# A helical minibinder for a phage ABA sandwich protein

Target, a phage ABA sandwich domain-containing protein from Bacillota: MISVELAKKLAKYLPWEPKVGDLTIICGEDGEEIIEPIIPKHEKEKKIVLSLREMGGLVWLPQLARLLYELKNRTDRGFSLIYDKPSNKWCYRDGTFETCSENSPEDAAAQALLKIFESGEGR

Starting binder, 83 residues: NQEEKEKVVFKSEKDEKMFLIIELTLIALKKKPELFNKFSKKEKLEIIKEHMEFLRKKFDTSNLRVQRMLRDYKEVAKKIKSQ

This is the structural model for those sequences.
Amino acid sequence: MISVELAKKLAKYLPWEPKVGDLTIICGEDGEEIIEPIIPKHEKEKKIVLSLREMGGLVWLPQLARLLYELKNRTDRGFSLIYDKPSNKWCYRDGTFETCSENSPEDAAAQALLKIFESGEGR
Amino acid sequence: NQEEKEKVVFKSEKDEKMFLIIELTLIALKKKPELFNKFSKKEKLEIIKEHMEFLRKKFDTSNLRVQRMLRDYKEVAKKIKSQ
């Protein structure tokens, strides 16, 4: 699962179409919780969720498939996402740079995507 | 004490998630109403009605936090109706 801190940083760049099964964190007055979204079956419910995201009270946690899709569309060359047994890390590699994470493959992919967005090199 | 009277007990994770969405929606309607400009007046009033019905149906209406949320939703609805 992507870390909350990386998901918050990606929120500046990633559009979201809410769907059944999307993971979110809701930031209430009392603190943060990790929840699945209430299944937005209707357009009205999707609009509410998107409005809450714009306010910063709701954070979408993109899943690995979406992160890899975004990387595919923004890299000119292929990439790999591997588990490096000697270092016990998940590593993204594309021939230009590498991002690694002890936590999850999502974090490795998210760090790479964020680096692309922040460098202005994303295509 | 007052913190104990405002503590909400959730029967399920689903109810907790819905309660938090309802609370955040209220905060947004009060503090950043422009986020809801994509909704018509009628749609905003329907959202408020549905959220208030959920609160009354699923939670203890003697709870002070729930009472405050219901009161605040009523006030927001009056403001929207007057626009």

The site on the target has a nonpolar center, formed by Ile26 on a strand and Ile48, Leu52 and Met55 on a helix. To one side lies an acidic stretch, from Glu29 to Glu36, that also holds Ile34 and Ile35. To the other, the helix presents Lys44, Lys47 and Ser51. The binder lays its helix 2 across the center and the acidic stretch, while the following loop and helix 3 meet the target helix.

All structures here are computed, and all binding outcomes are predictions drawn from them rather than measurements. Each mutant is built on the running best, initially the starting binder, and compared with it.

## The binder loop and the face of helix 2

Following K38D, the target is predicted to be bound less well than by the running best. Lys38, in the binder loop, rests against target Lys47 and hydrogen-bonds to target Ser51. With aspartate, the binder cannot be placed reliably on the target. A negative charge near Lys47 looks attractive, but the short side chain may be unable to replace lysine's contacts.

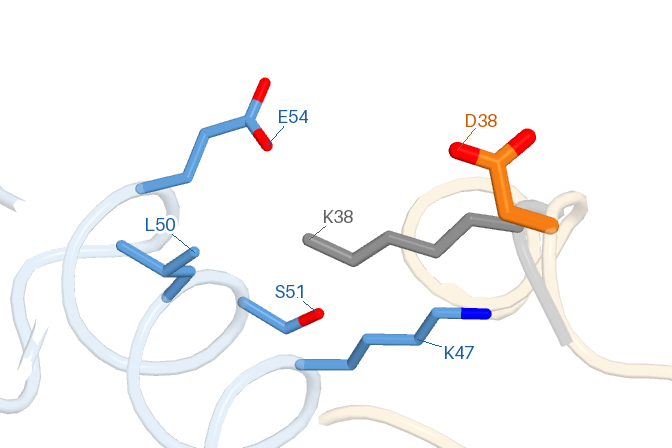
K38D, with the old side chain in gray, the new one in orange, and target Lys47, Leu50, Ser51 and Glu54 in blue. The close-ups each come from a single predicted structure, whose polar contacts are dashed; a bond that most other predictions lack is treated as absent in the text.

The binder with K17A/A28M is a weaker predicted hit than the running best. Both positions lie on helix 2, where Lys17 contacts target Ile35 and Glu36, and Ala28 contacts target Met55. One side chain shrinks while the other grows, and the model finds no dependable binding arrangement. This mutant alone cannot show which substitution is responsible.

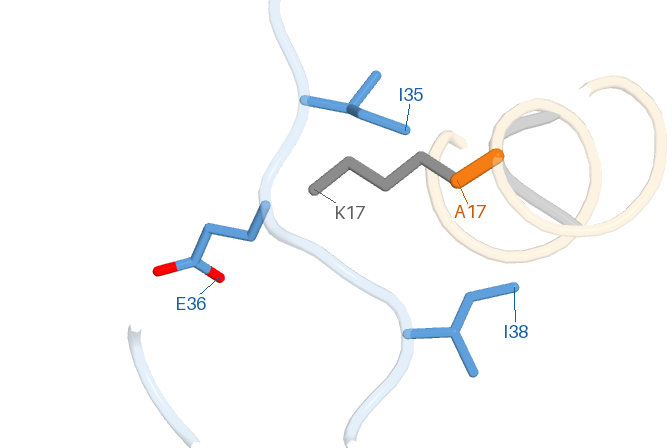
K17A near target Ile35, Glu36 and Ile38, with the mutant laid onto the earlier design's pose.

L24Y destabilizes the modeled complex. Binder Leu24 sits midway along helix 2, against Ile26, Leu52 and Gly57 at the center of the target site. The tyrosine mutant has no well-defined position on the target, plausibly because a rigid ring with a polar tip fits this nonpolar space poorly.

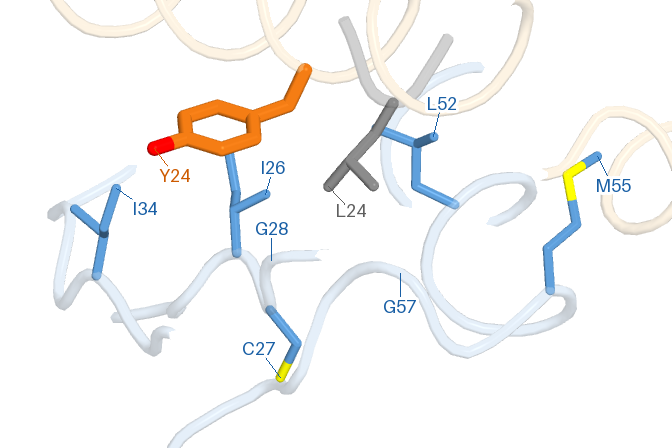
L24Y among target residues including Ile26, Leu52, Met55 and Gly57.

K17A on its own seems to help predicted binding, and this mutant becomes the running best. Alanine keeps the contact with target Glu36 but gives up target Ile35, and binder Leu24 loses touch with target Ile26. These losses do not explain the gain, although a small, helix-favoring residue may be easier to accommodate here. The result does implicate A28M in the earlier double mutant, suggesting little spare room beside target Met55.

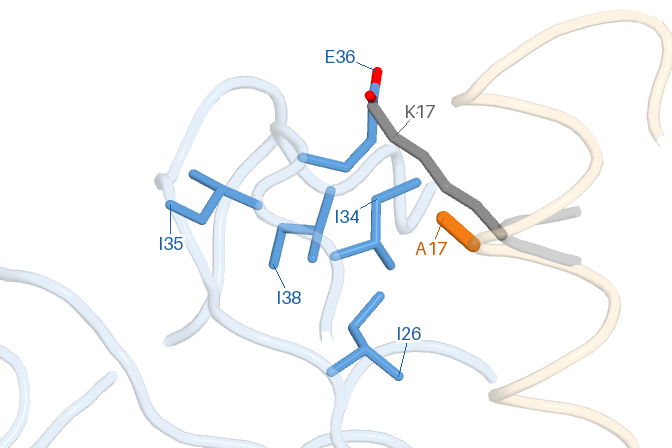
K17A with target Ile26, Ile34, Ile35, Glu36 and Ile38.

## Around target Ile48 and Leu52

Relative to the running best, T25M is expected to bind worse. Thr25, on binder helix 2, only grazes target Ile48 and Leu52. Methionine makes fuller contact with Ile48, but binder Ile21 loses its contact with Leu52. The larger side chain appears to gain its own packing at a neighbor's expense.

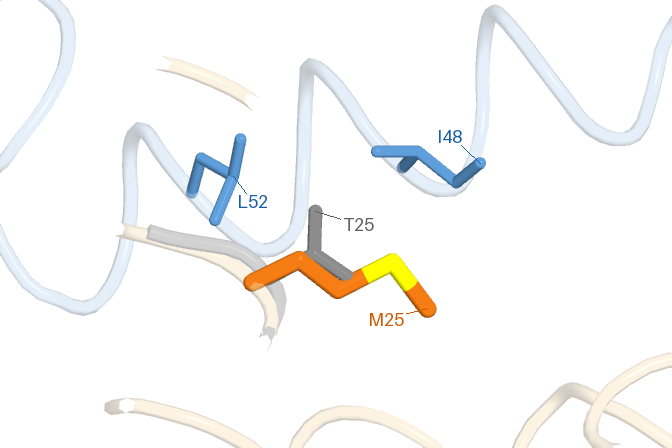
T25M beside target Ile48 and Leu52.

By prediction, E23N/F39W leaves the binder holding the target less tightly. Asparagine removes a helix 2 charge that lies close to the like-charged target Glu32. Tryptophan enlarges the loop ring that lies against target Lys44, Lys47 and Ile48. The resulting complex is too uncertain to read for contacts, and neither substitution can be singled out.

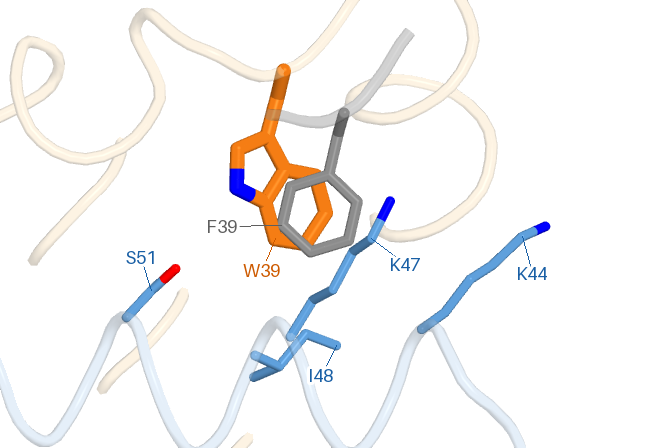
F39W with target Lys44, Lys47, Ile48 and Ser51.

Following I21M, the target is expected to be bound less well than by the running best. Ile21 on binder helix 2 fits against target Ile26 and Leu52, whereas methionine only brushes these and Val49. Binder Leu20 also loses target Ile26, and binder Glu46 loses its salt bridge to target Lys44. Both side chains are nonpolar, so isoleucine's compact, branched shape is probably what matters.

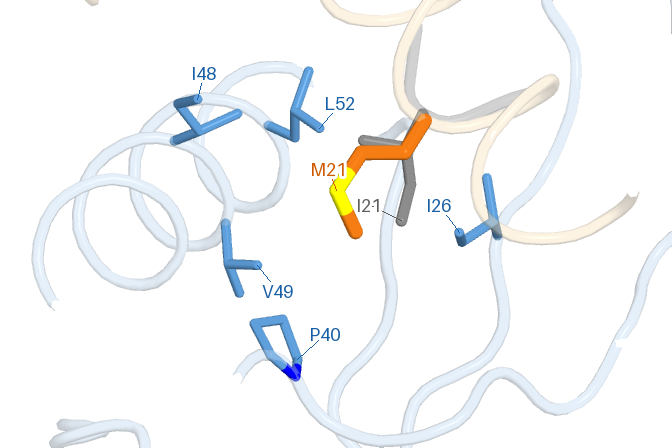
I21M with target Ile26, Pro40, Ile48, Val49 and Leu52.

The binder with F39Y is a far weaker predicted hit than the running best. In the binder loop, Phe39 offers a wholly nonpolar ring to target Ile48, Lys44 and Lys47, and lysines can meet such a ring with their hydrocarbon stems. Tyrosine adds only a hydroxyl, yet no trustworthy placement of the binder remains. That hydroxyl may be costly to fit in or to remove from water.

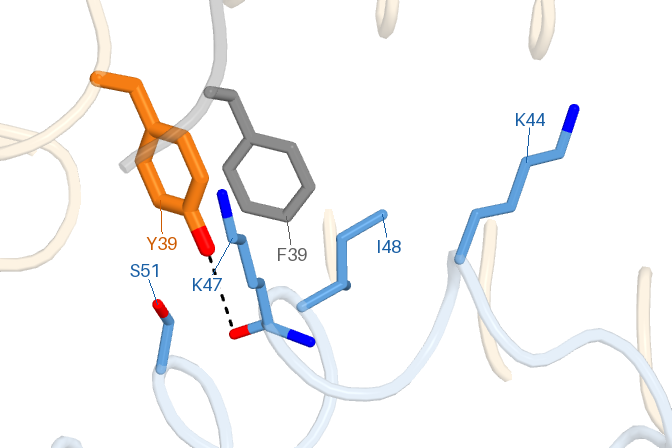
F39Y with target Lys44, Lys47, Ile48 and Ser51.

## The acidic edge

F10Y stabilizes the modeled complex and joins K17A in the running best. Binder Phe10, in a loop ahead of helix 2, has no consistent contact with the target, while tyrosine just reaches target Glu32. A hydroxyl can donate a hydrogen bond to a carboxylate and may therefore suit this edge, though so light a contact is only a partial explanation.

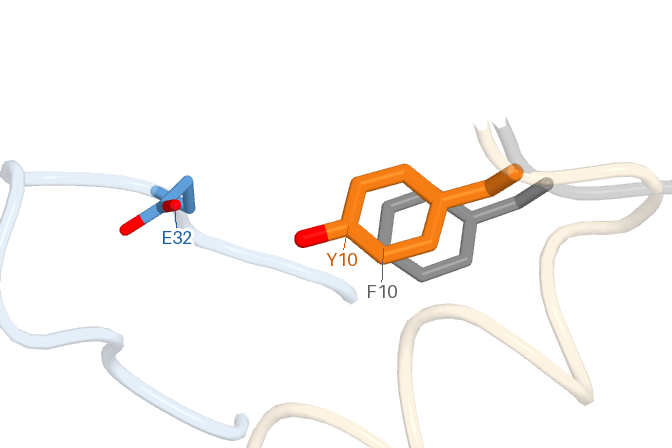
F10Y near target Glu32.

E13R/I27H seems to help binding in the model, and both helix 2 substitutions are carried forward. Binder Glu13 touches target Ile34 but holds a negative charge near target Glu36. Arginine keeps the Ile34 contact, removes the repulsion and hydrogen-bonds to the backbone of target Ile35. At position 27, histidine keeps isoleucine's contact with target Glu29, adds a hydrogen bond to it and reaches target Met55.

Elsewhere, binder Lys14, Leu20 and Glu23 gain contacts with target Ile39, Ile34 and Glu29, respectively. Both substitutions bring hydrogen-bond donors to an acidic surface, but their contributions cannot be separated.

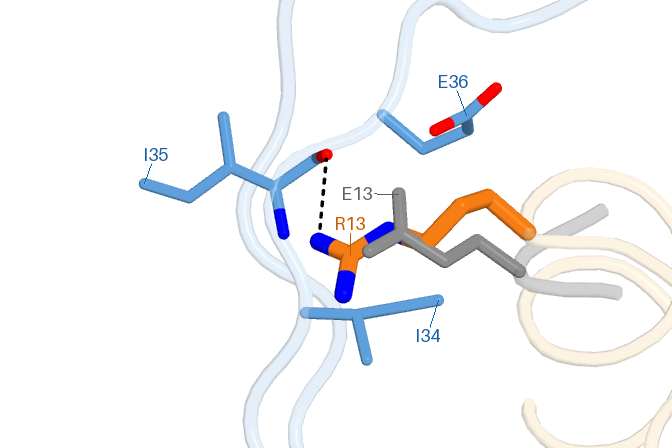
E13R with target Ile34, Ile35 and Glu36.

## The nonpolar center and its borders

Relative to the running best, K32R/L35I is predicted to bind far worse. In the binder loop, residue 32 only skims target Met55, whether it is lysine or arginine. Residue 35 keeps its backbone hydrogen bond to target Ser51 and its contact with Met55, but isoleucine leans on Ser51 in place of target Glu54.

Binder Lys38 loses its hold on target Lys47, which instead forms a salt bridge with binder Glu43, and binder Glu16 comes near the like-charged target Glu32. Branching close to the backbone may shift the loop, though L35I is not tested alone.

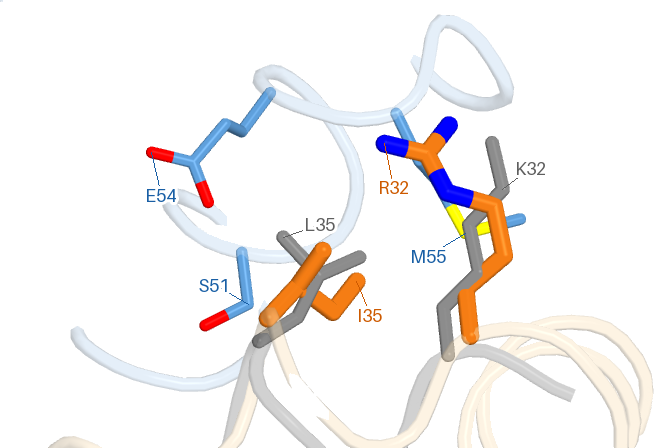
K32R/L35I with target Ser51, Glu54 and Met55.

L24S is expected to leave the binder holding the target far less tightly. In the running best, binder Leu24 nestles among target Cys27, Leu52, Met55 and Gly57. Serine reaches only Leu52, presumably leaving a gap and a polar group in the nonpolar center. Together with L24Y, this suggests a space suited to a medium-sized hydrophobic side chain.

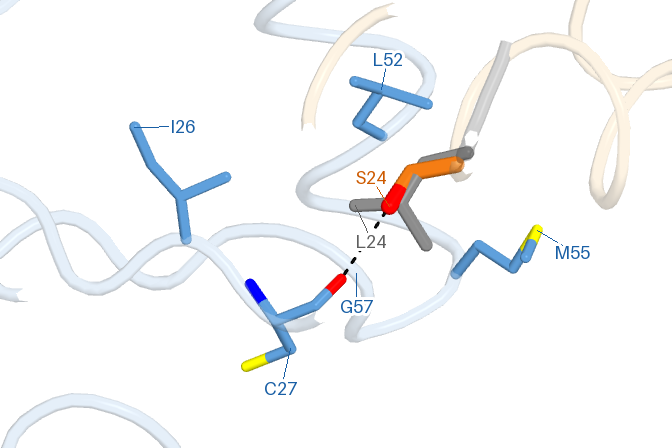
L24S with target Ile26, Cys27, Leu52, Met55 and Gly57.

Following E23L, the target is predicted to be bound far less well than by the running best. Glu23, on binder helix 2, lies against target Glu29, with its charge close to both that residue and target Glu32. Leucine removes the apparent repulsion but keeps only a glancing contact with Glu29. It may be poorly suited to such polar surroundings, although the contacts do not account for the size of the loss.

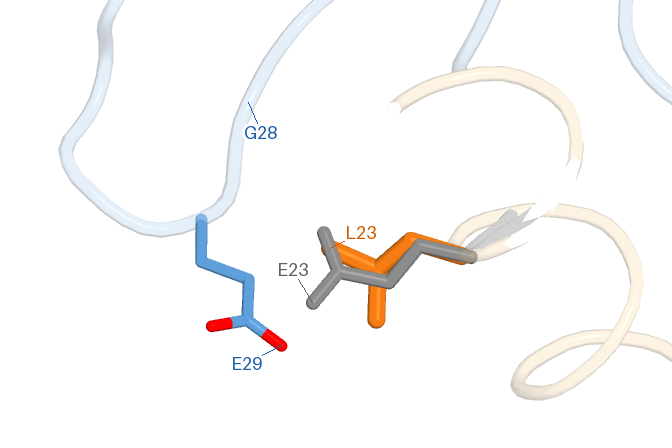
E23L beside target Gly28 and Glu29.

The binder with F39Y, now built on the updated running best, is again a far weaker predicted hit. This time the contacts can be read. Tyrosine hydrogen-bonds to the target backbone at Lys44, Lys47 and Ile48, but of phenylalanine's packing against those residues, only that with Lys47 survives. Binder Lys38 also loses its contacts with target Lys47 and Ser51. The new hydrogen bonds apparently cannot repay the disturbance to the loop.

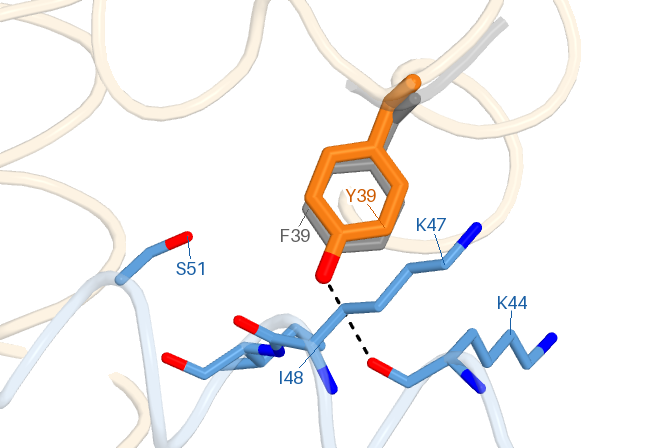
F39Y beside target Lys44, Lys47, Ile48 and Ser51.

## The flanks of the interface

E23K destabilizes the modeled complex. Reversing this binder charge replaces like-charge neighbors with salt bridges to target Asp30 and Glu32, and target Lys47 gains bonds to binder Glu43 and the backbone of binder Lys38. However, binder Leu24, His27 and Ala28 all lose contact with target Met55. The salt bridges may draw helix 2 away from more valuable packing.

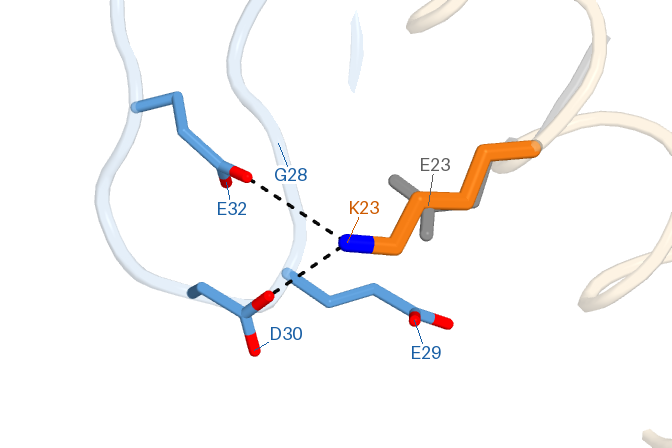
E23K with target Gly28, Glu29, Asp30 and Glu32.

E16M seems to help predicted binding and enters the running best. At this helix 2 position, both glutamate and methionine contact target Ile34. Methionine likely makes the better partner because it is nonpolar and brings no negative charge to the acidic stretch. Binder Tyr10 now settles against target Glu32 and binder Glu23 is no longer close to that charge, although binder Leu20 loses its contact with Ile34.

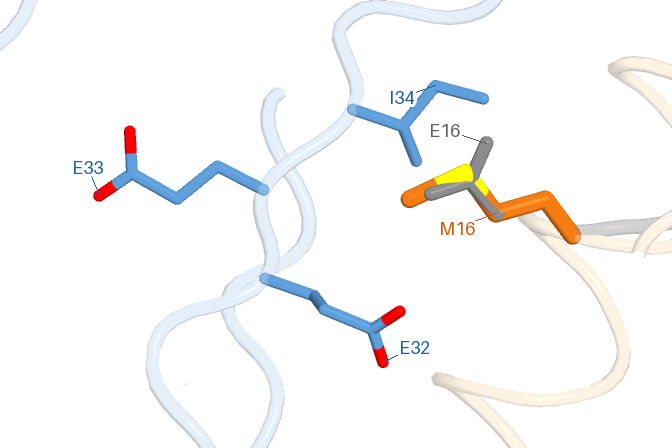
E16M with target Glu32, Glu33 and Ile34.

By prediction, L35K leaves the binder holding the target less tightly. Lysine preserves the loop's backbone hydrogen bond to target Ser51 and the contact with target Glu54, but loses target Met55. Binder Lys38 loses its hydrogen bonds to target Lys47 and Ser51, and binder Phe39 parts from target Lys44. A new salt bridge from binder Glu43 to Lys47 does not compensate. Leucine's shape and nonpolar tip probably help seat the whole loop.

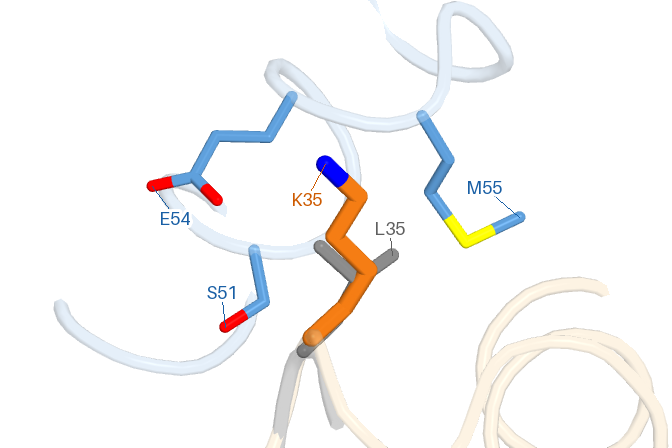
L35K with target Ser51, Glu54 and Met55.

## What the target wants from a binder

The best design overall carries F10Y/E13R/E16M/K17A/I27H. It is predicted to bind far better than the starting binder, and its interface is modeled with confidence.

Final binder: NQEEKEKVVYKSRKDMAMFLIIELTLHALKKKPELFNKFSKKEKLEIIKEHMEFLRKKFDTSNLRVQRMLRDYKEVAKKIKSQ

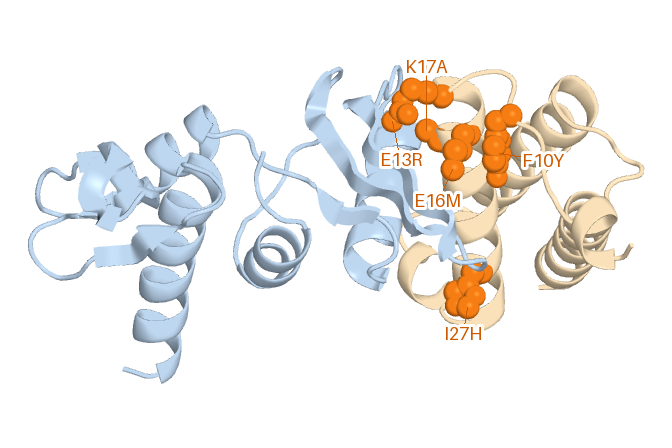
The whole final complex, with the target in pale blue, the binder in pale orange, and side chains that differ from the start as orange spheres.

At the center, the predictions favor nonpolar side chains of closely matched size on binder helix 2: Ile21 against target Ile26 and Leu52, Leu24 against target Leu52 and Met55, and a small Ala28 beside Met55. They disfavor methionine at binder positions 21, 25 and 28, and tyrosine or serine at 24.

Along the target helix, they favor a binder loop with Leu35, a long, hydrogen-bonding Lys38 and a Phe39 ring with no hydroxyl. Binder Ile47 and Glu50 add packing and a salt bridge at target Lys44, though neither position is varied here.

Along the acidic edge, they favor hydrogen-bond donors. In the final model, binder Tyr10, Arg13 and His27 pair with target Glu32, Glu36 and Glu29, respectively, and the unchanged Arg65 bridges target Asp30 and Glu32. Nearby, the binder does better with a nonpolar Met16 against target Ile34 and a small Ala17.

Charge matching alone is a poor guide. Binder Glu23, which hydrogen-bonds to the backbone of target Glu29 in the final model, is preferred to leucine or lysine despite its acidic neighbors. The predictions favor new polar contacts at the rim only where they leave the central packing and the loop in place.